Interviewer: One target arginine sits on a loop facing three acidic binder side chains. What are we looking at?

Designer: A Rhodococcus protein containing a prohead serine protease domain, paired with a two-helix minibinder of 72 residues. Every structure here is computed, so each effect on binding is a prediction, not a measurement.

Interviewer: The target reads: MATKPALTRSFDVPFEVRSTEDDGDGLTIEGYATVFDTDTEIHSYEGHFIERIAKSAYPKNAKFPQMQFNHGRDVRVGAVPIGAYTEVRPDDHGLFVRGRLFDNDLVLPVRQAIAGGGITGMSITMNVLRDTWQNSRGKYLTLQEVETALYHPNGDPIRRTITSLSVSECGPVVRPAYATTSVGVRSNAPRTLSISAARRQLQLIDLGR

The starting binder reads: SEEAKQSLIKRLERQLKINEKVYNILASMLEKAKREPGKYSEKVKGILEMLMENMEEDAKEYKEILAKAKAL

Predicted starting complex, target first:
């Protein structure tokens, strides 16, 4: 059996450089690398389906992921290590991460973009170790049934729940691929507004007409 | 609601100002890097150029969404 390739998922989640009175340097970043138990619609080479990550999917003893900018997706830039995580903790909302940016000339442009509100997304590179698939009625599907449904879509997408994963890296990215909902933030407008969040709000307002 | 529409418009206008400010900071850093060749690596200039290109594209999308919101 060939090893499955790692998946990269990008999310519009709260992510900021925090002024930390405790640290005194403004190099601490924190936010959520992903959200748990939140449906995300996937349209990719994998097919069309609904995906969520179970709260329990992140192992308690996992090594901290590497903090890299943009996963090497731009040939001009490549992989850019920008800091190190000091805390990676699943909670009721998602995978909380806190880390410290390197204080050097390579990282400074990225730090300025995050601090100013110009970078609004996080991306993880993960391996799915275990998942379950269900149809819209809640029936658990075999692998053959999943393949059939993805190959012959019928407008009623099947649902994937990732129940075990590993994360090799996560960090800020330009132009995240997928929008997510921050389930813990209800009444307060965040300081920044991502493209994905803006489009969603526009859609909801338009539907309400 | 009209309140939700006006809130979105205000947030979009605020984000466009944020993006412009960040873009100008990055542009100033890039100009400095060009004036002092050898002091800044090509990777630093590449990061600056990539970030600035992305923010230009984002600004276009924000403006498109803003126009649609105002038309509702």
């Amino acid at each position: 059996m060939a090893t499955k390739p790692a998946l990269t998922r990008s999310f519009d989640v709260p992510f900021e450089v925090r002024s930390t009175e405790d640290d005194g340097d403004g190099l601490t970043i924190e936010g959520y690398a992903t959200v748990f138990d939140t449906d995300t619609e996937i349209h990719s080479y994998e097919g069309h389906f609904i995906e969520r990550i179970a709260k329990s999917a992140y192992p308690k003893n996992a090594k901290f992921p590497q903090m890299q900018f943009n996963h090497g997706r731009d040939v001009r830039v490549g992989a850019v290590p920008i800091g190190a995580y000091t805390e990676v903790r699943p909670d009721d909302h998602g995978l909380f991460v806190r880390g410290r940016l390197f204080d050097n000339d390579l990282v400074l442009p990225v730090r300025q973009a995050i601090a100013g509100g110009g970078i609004t997304g996080m991306s993880i590179t993960m391996n799915v170790l275990r998942d379950t698939w269900q149809n819209s009625r809640g029936k658990y599907l075999t692998l053959q049934e999943v393949e059939t449904a993805l190959y012959h879509p019928n407008g009623d997408p099947i649902r994937r729940t990732i129940t075990s994963l590993s994360v090799s890296e996560c960090g800020p990215v330009v132009r995240p691929a997928y929008a997510t909902t921050s389930v813990g933030v209800r009444s307060n407008a965040p300081r920044t507004l991502s493209i994905s969040a803006a489009r969603r709000q526009l859609q909801l307002i338009d539907l309400g007409r | 609601s009209e309140e939700a529409k006006q809130s979105l418009i205000k947030r979009l206008e605020r984000q466009l100002k944020i993006n412009e400010k960040v873009y100008n900071i990055l542009a100033s850093m890039l100009e400095k890097a060009k004036r002092e060749p050898g002091k800044y690596s090509e990777k630093v200039k590449g990061i600056l150029e990539m970030l600035m290109e992305n923010m230009e594209e984002d600004a276009k999308e924000y403006k498109e969404i803003l126009a649609k919101a105002k038309a509702l």

That arginine is the target's Arg175. The first round swaps the binder's leucine 8 to alanine and glutamate 61 to aspartate. Is that worth synthesizing, going by predicted binding?

Designer: No, it is predicted to bind far worse, and no reliable pose emerges. Leu8 originally nestles against the target's helical Ala198, Gln201, Leu202 and Ile205, while Glu61 pairs with its Arg175 and Arg199. Both swaps shorten a contacting side chain, so either could be responsible.

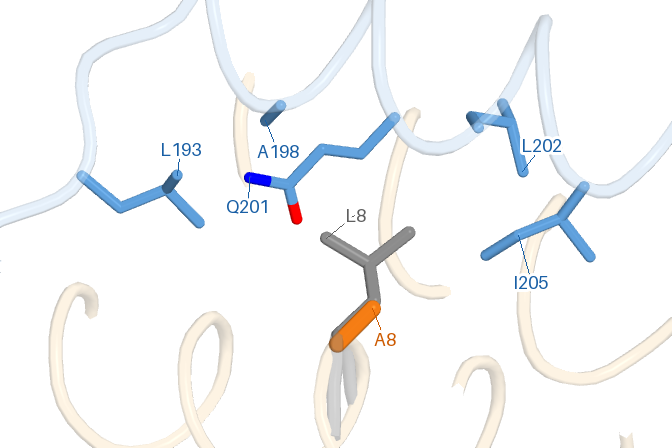
Leucine 8 to alanine, overlaid on the earlier pose near Leu202 and Ile205, with the old side chain gray, the new orange and target residues blue. Dashes in these pictures mark polar contacts in a single prediction; the text goes by what most predictions agree on, which may be fewer bonds.

Interviewer: Does swapping glutamate 57 to methionine and aspartate 58 to phenylalanine enhance modelled binding?

Designer: No, predicted binding is essentially unaltered. Both second-helix positions lose salt bridges to the target's Arg175. Instead, Met57 lies against that arginine and Phe58 against the target's Val174, so nonpolar contact may offset the lost charges.

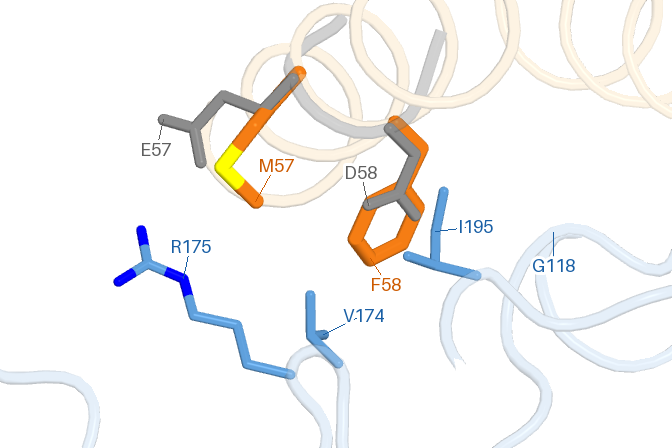
Glutamate 57 to methionine and aspartate 58 to phenylalanine, with target Val174 and Arg175.

Interviewer: What do glutamate 57 to phenylalanine and glutamate 61 to aspartate do to the predicted grip?

Designer: They strengthen it in the model, giving a new lead. Phe57 trades its salt bridge for packing against the target's Arg175, whose flat charged group can suit an aromatic ring. Asp61 keeps both arginine pairings, which suggests that losing Leu8 is the larger problem in round one.

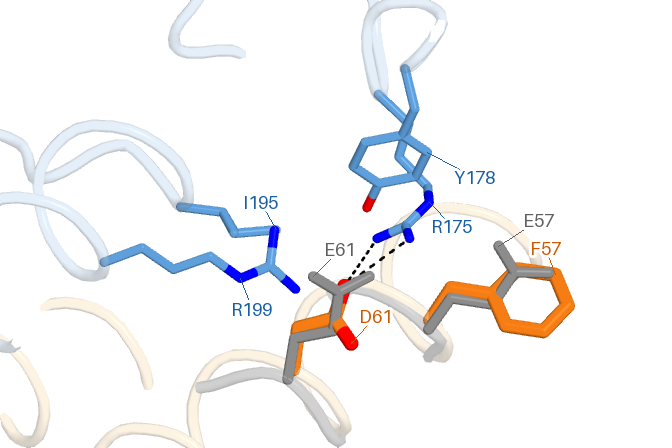
Glutamate 57 to phenylalanine and glutamate 61 to aspartate, with target Arg175 and Arg199.

Interviewer: On that lead, are glutamate 53 to arginine and alanine 69 to phenylalanine worth making?

Designer: No, binding is expected to be far worse, with no dependable pose. Glu53 pairs with the target's Arg76, so reversing its charge could bring repulsion. Ala69 only grazes the target's Leu202, and a ring might not fit there.

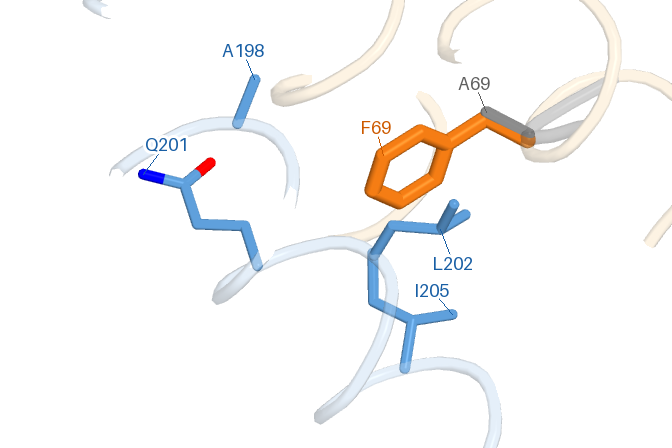
Alanine 69 to phenylalanine, overlaid on the earlier pose near target Leu202 and Ile205.

Interviewer: Are glutamine 15 to arginine, methionine 29 to tyrosine, isoleucine 47 to phenylalanine and methionine 50 to leucine expected to enhance binding?

Designer: No, they sharply reduce predicted binding. Arg15 bonds to the target backbone at Gly117 and Gly118, losing glutamine's link to Leu193. Tyr29 hardly reaches the target, whereas methionine rests on its Leu108 and Pro109. Phe47 trades the target's Val80 and Pro109 for other nonpolar neighbors, and Leu50 keeps methionine's contacts. No single swap can be blamed.

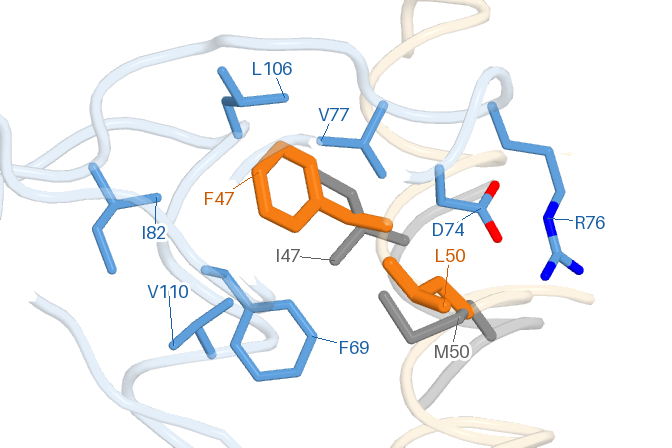
Isoleucine 47 to phenylalanine and methionine 50 to leucine, with target Phe69, Val77 and Leu106.

Interviewer: How does the computed grip respond to lysine 43 to valine, aspartate 58 to glutamate, aspartate 61 to glutamate and tyrosine 62 to phenylalanine?

Designer: The modelled grip weakens greatly. Positions 58 and 61 both lose their salt bridges to the target's Arg175. Val43 and Phe62 keep their packing but cannot make side-chain hydrogen bonds, so links to the target backbone at Ala79 and Leu193 vanish. These polar losses may add up.

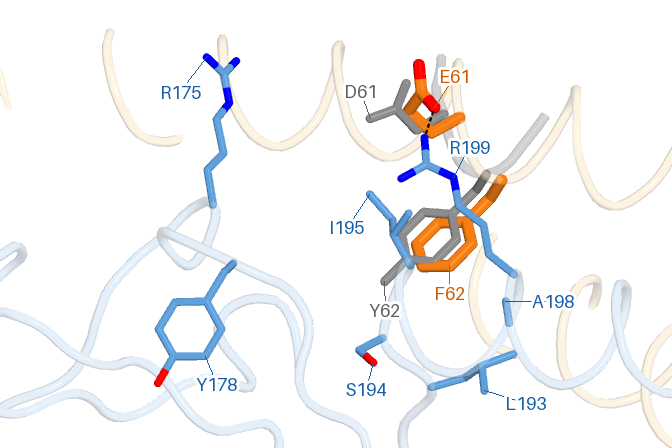
Tyrosine 62 to phenylalanine and aspartate 61 to glutamate, with target Arg175, Leu193 and Arg199.

Interviewer: Would you synthesize methionine 29 to alanine with tyrosine 62 to phenylalanine?

Designer: No, it is expected to bind far worse, and its placement is uncertain. Alanine likely cannot cover the target's Leu108 and Pro109 as methionine does, and Phe62 again lacks the hydroxyl that bonds to the target's Leu193. Neither loss is tested alone.

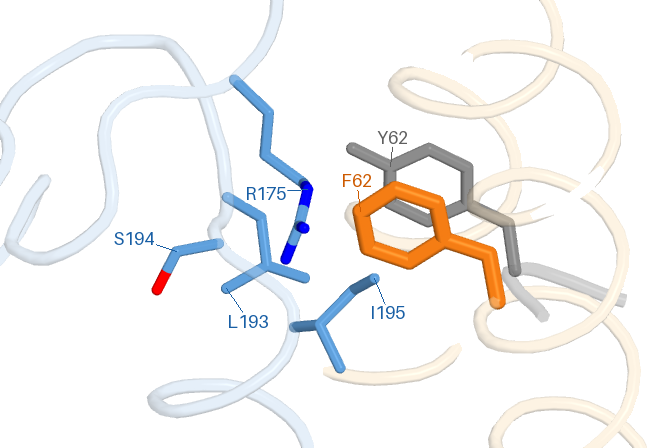
Tyrosine 62 to phenylalanine, with target Leu193, Ser194 and Ile195.

Interviewer: Is modelled binding enhanced by leucine 48 to histidine and lysine 68 to phenylalanine?

Designer: No, predicted binding drops steeply. Position 48 still touches the target's Pro109, and position 68 its Leu202, so the contacts don't explain it. Polar histidine may suit that nonpolar spot poorly.

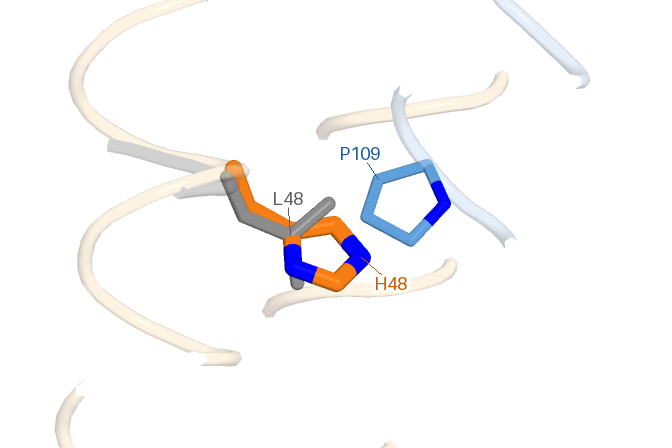
Leucine 48 to histidine, with target Pro109.

Interviewer: Take arginine 11 to glutamine, valine 44 to threonine, glycine 46 to alanine and asparagine 54 to glutamate. Is the expected grip weaker or stronger?

Designer: Stronger, the prediction says, and this becomes the current lead. On the first helix, Gln11 exchanges a bond to the target's Thr192 backbone for one to its Gln201. Thr44 loosens contact with the target's Asp105 and Leu106, and Glu54 keeps the target's Val174 but leaves its Arg175. Ala46 makes little contact, though it may steady the binder's helix better than glycine. The credit is shared.

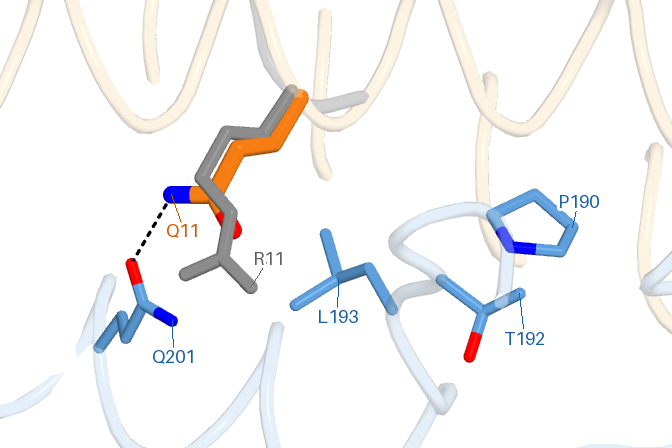
Arginine 11 to glutamine, with target Thr192, Leu193 and Gln201.

Interviewer: Building on that, are arginine 14 to leucine and glutamine 15 to histidine worth synthesizing?

Designer: No, that variant is predicted to bind worse. Leu14 gains packing on the target's Thr192, and His15 bonds to it, but glutamine's hydrogen bonds to the target backbone at Gly117 and Leu193 disappear. The binder's Gln11 also loses its new bond. The gains apparently don't compensate.

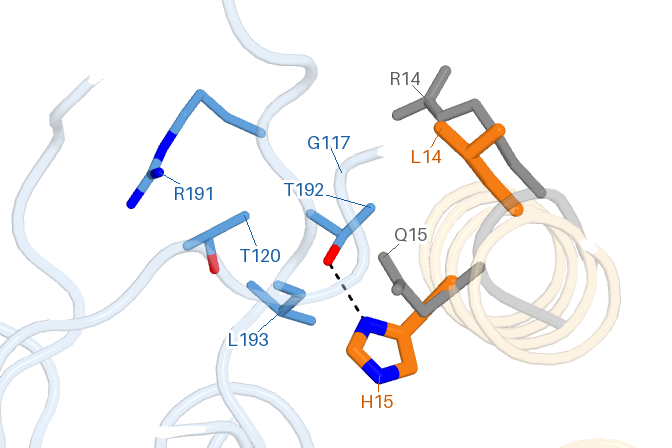
Arginine 14 to leucine and glutamine 15 to histidine, with target Gly117, Thr192 and Leu193.

Interviewer: Do alanine 46 to isoleucine and isoleucine 47 to valine improve predicted binding?

Designer: No, computed binding is much reduced. Ile46 presses closer to the target's Arg76 and Val77, while the binder's Glu53 loses its pairing with that arginine. Ile47 spans the target's Val77, Val80, Leu106 and Pro109, but valine retains only Leu106, plausibly leaving this hydrophobic patch underfilled.

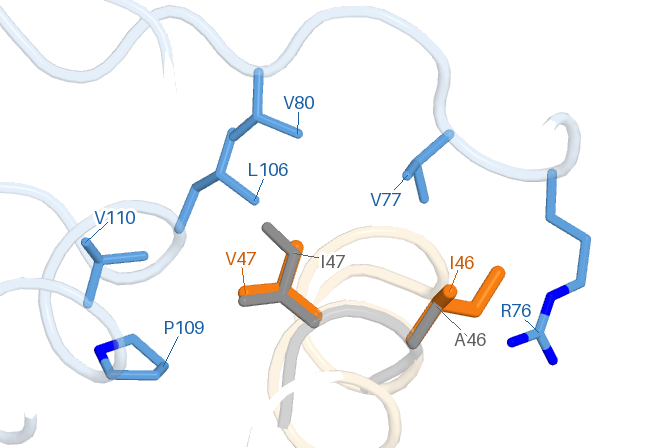
Alanine 46 to isoleucine and isoleucine 47 to valine, with target Arg76, Val77 and Leu106.

Interviewer: What happens to the modelled grip with glutamine 11 to proline, arginine 14 to tryptophan, methionine 50 to histidine and glutamate 54 to leucine?

Designer: It is predicted to weaken greatly. Pro11 drops the bond to the target's Gln201 and may distort the first helix. His50 bonds to the target's Asp74 but abandons its Phe69 and Val77. Trp14 reaches the target's Pro190 and Leu54 stays on its Val174, evidently without rescuing the design.

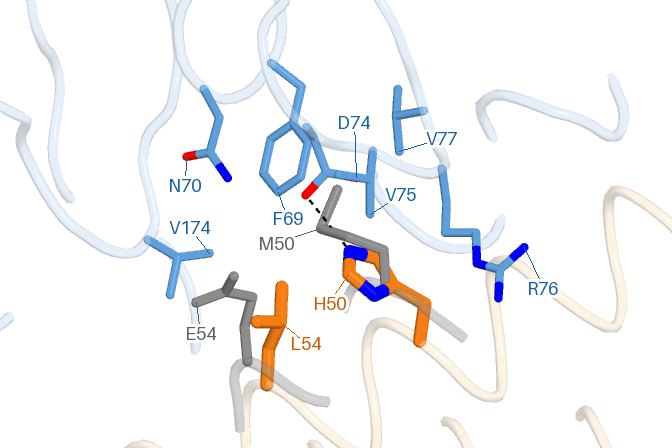
Methionine 50 to histidine and glutamate 54 to leucine, with target Phe69, Asp74 and Val174.

Interviewer: Is alanine 4 to tyrosine with aspartate 61 to glutamine worth making?

Designer: Yes, it is predicted to bind better, and it takes over as the current lead. Tyr4 offers the target's Ile205 a larger surface than alanine does. Gln61 gives up both salt bridges, but hydrogen-bonds to the target's Arg199 and stays against its Ile195. Meanwhile the binder's Glu54 pairs with the target's Arg175, perhaps making a charge at 61 unnecessary.

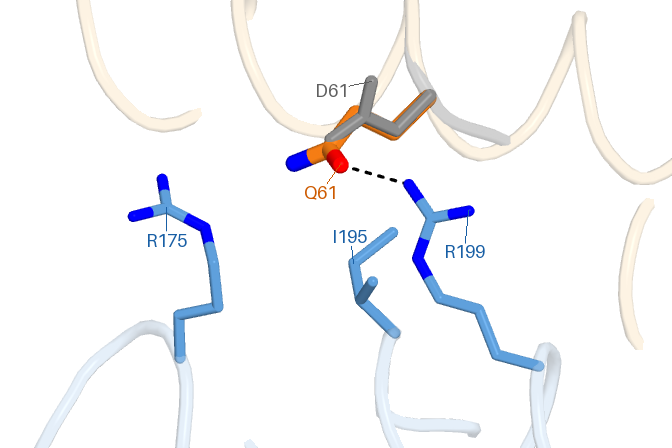
Aspartate 61 to glutamine, with target Arg175, Ile195 and Arg199.

Interviewer: From there, do glutamine 15 to arginine and alanine 69 to glycine enhance computed binding?

Designer: No, they reduce it in the model. Arg15 keeps the bond to the target's Gly117 but loses its hold on Thr192 and Leu193. Gly69, like alanine, only brushes the target's Leu202 and may loosen the helix. Each replacement of Gln15 so far loses the Leu193 bond, suggesting glutamine fits best.

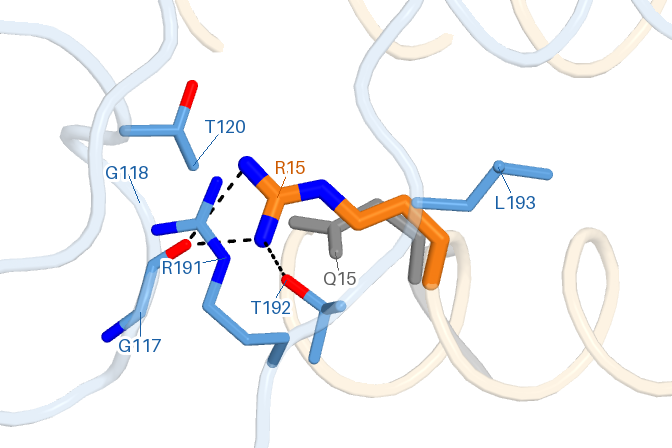
Glutamine 15 to arginine, with target Gly117, Thr192 and Leu193.

Interviewer: And the expected grip with methionine 29 to leucine, isoleucine 47 to tyrosine, methionine 50 to leucine and leucine 51 to tyrosine?

Designer: It is predicted to be far weaker, with no trustworthy pose. In the current lead, these residues cover the nonpolar surface around the target's Phe69, Val77 and Pro109. Two bulky tyrosines could crowd it or bury unpaired hydroxyls, though that remains a guess.

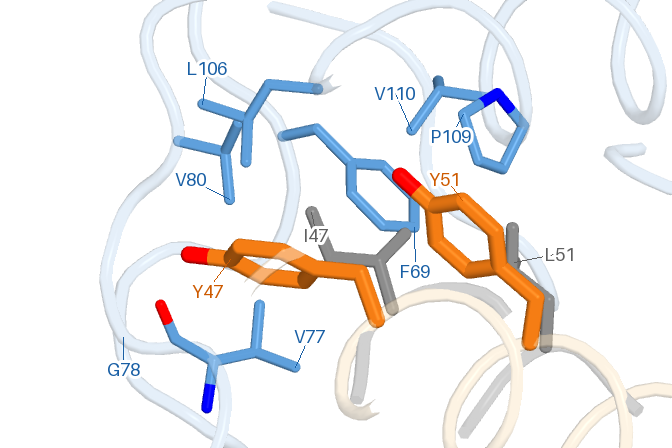
Isoleucine 47 to tyrosine and leucine 51 to tyrosine, overlaid on the earlier pose near target Phe69, Val77 and Pro109.

Interviewer: Which design comes out best overall?

Designer: The one from round thirteen, carrying Tyr4, Gln11, Thr44, Ala46, Glu54, Phe57 and Gln61. Its interface is modelled with confidence, and its predicted binding is far better than the starting design's.

Its sequence is: SEEYKQSLIKQLERQLKINEKVYNILASMLEKAKREPGKYSEKTKAILEMLMEEMEFDAKQYKEILAKAKAL

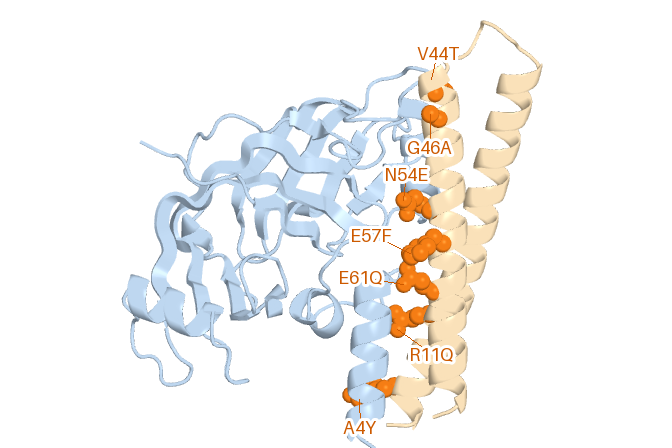
The final complex, with the target pale blue, the binder pale orange and side chains changed from the start as orange spheres.

Interviewer: So what does this target want from a binder?

Designer: The predictions favor nonpolar coverage of two patches. The binder's Leu8 and Ile65, flanked by Tyr4, meet the target helix bearing Leu202 and Ile205. Its Met29, Ile47, Leu48, Met50 and Leu51 cover the region around the target's Phe69, Val77 and Pro109. Between the patches, the binder's Gln15 and Tyr62 hydrogen-bond to the target backbone at Leu193.

For the target's arginines, the models favor a mixture: binder acids at 54 and 58 and an aromatic at 57 around Arg175, an acid at 53 for Arg76, and neutral glutamine at 61 for Arg199.

Since the swaps come in groups, the warnings are inferences. On the binder, avoid shrinking positions 8, 29 or 47, putting rings into the patch at 47 to 51, reversing the charge at 53, placing proline in the first helix, or giving up the backbone contacts of Gln15 and Tyr62.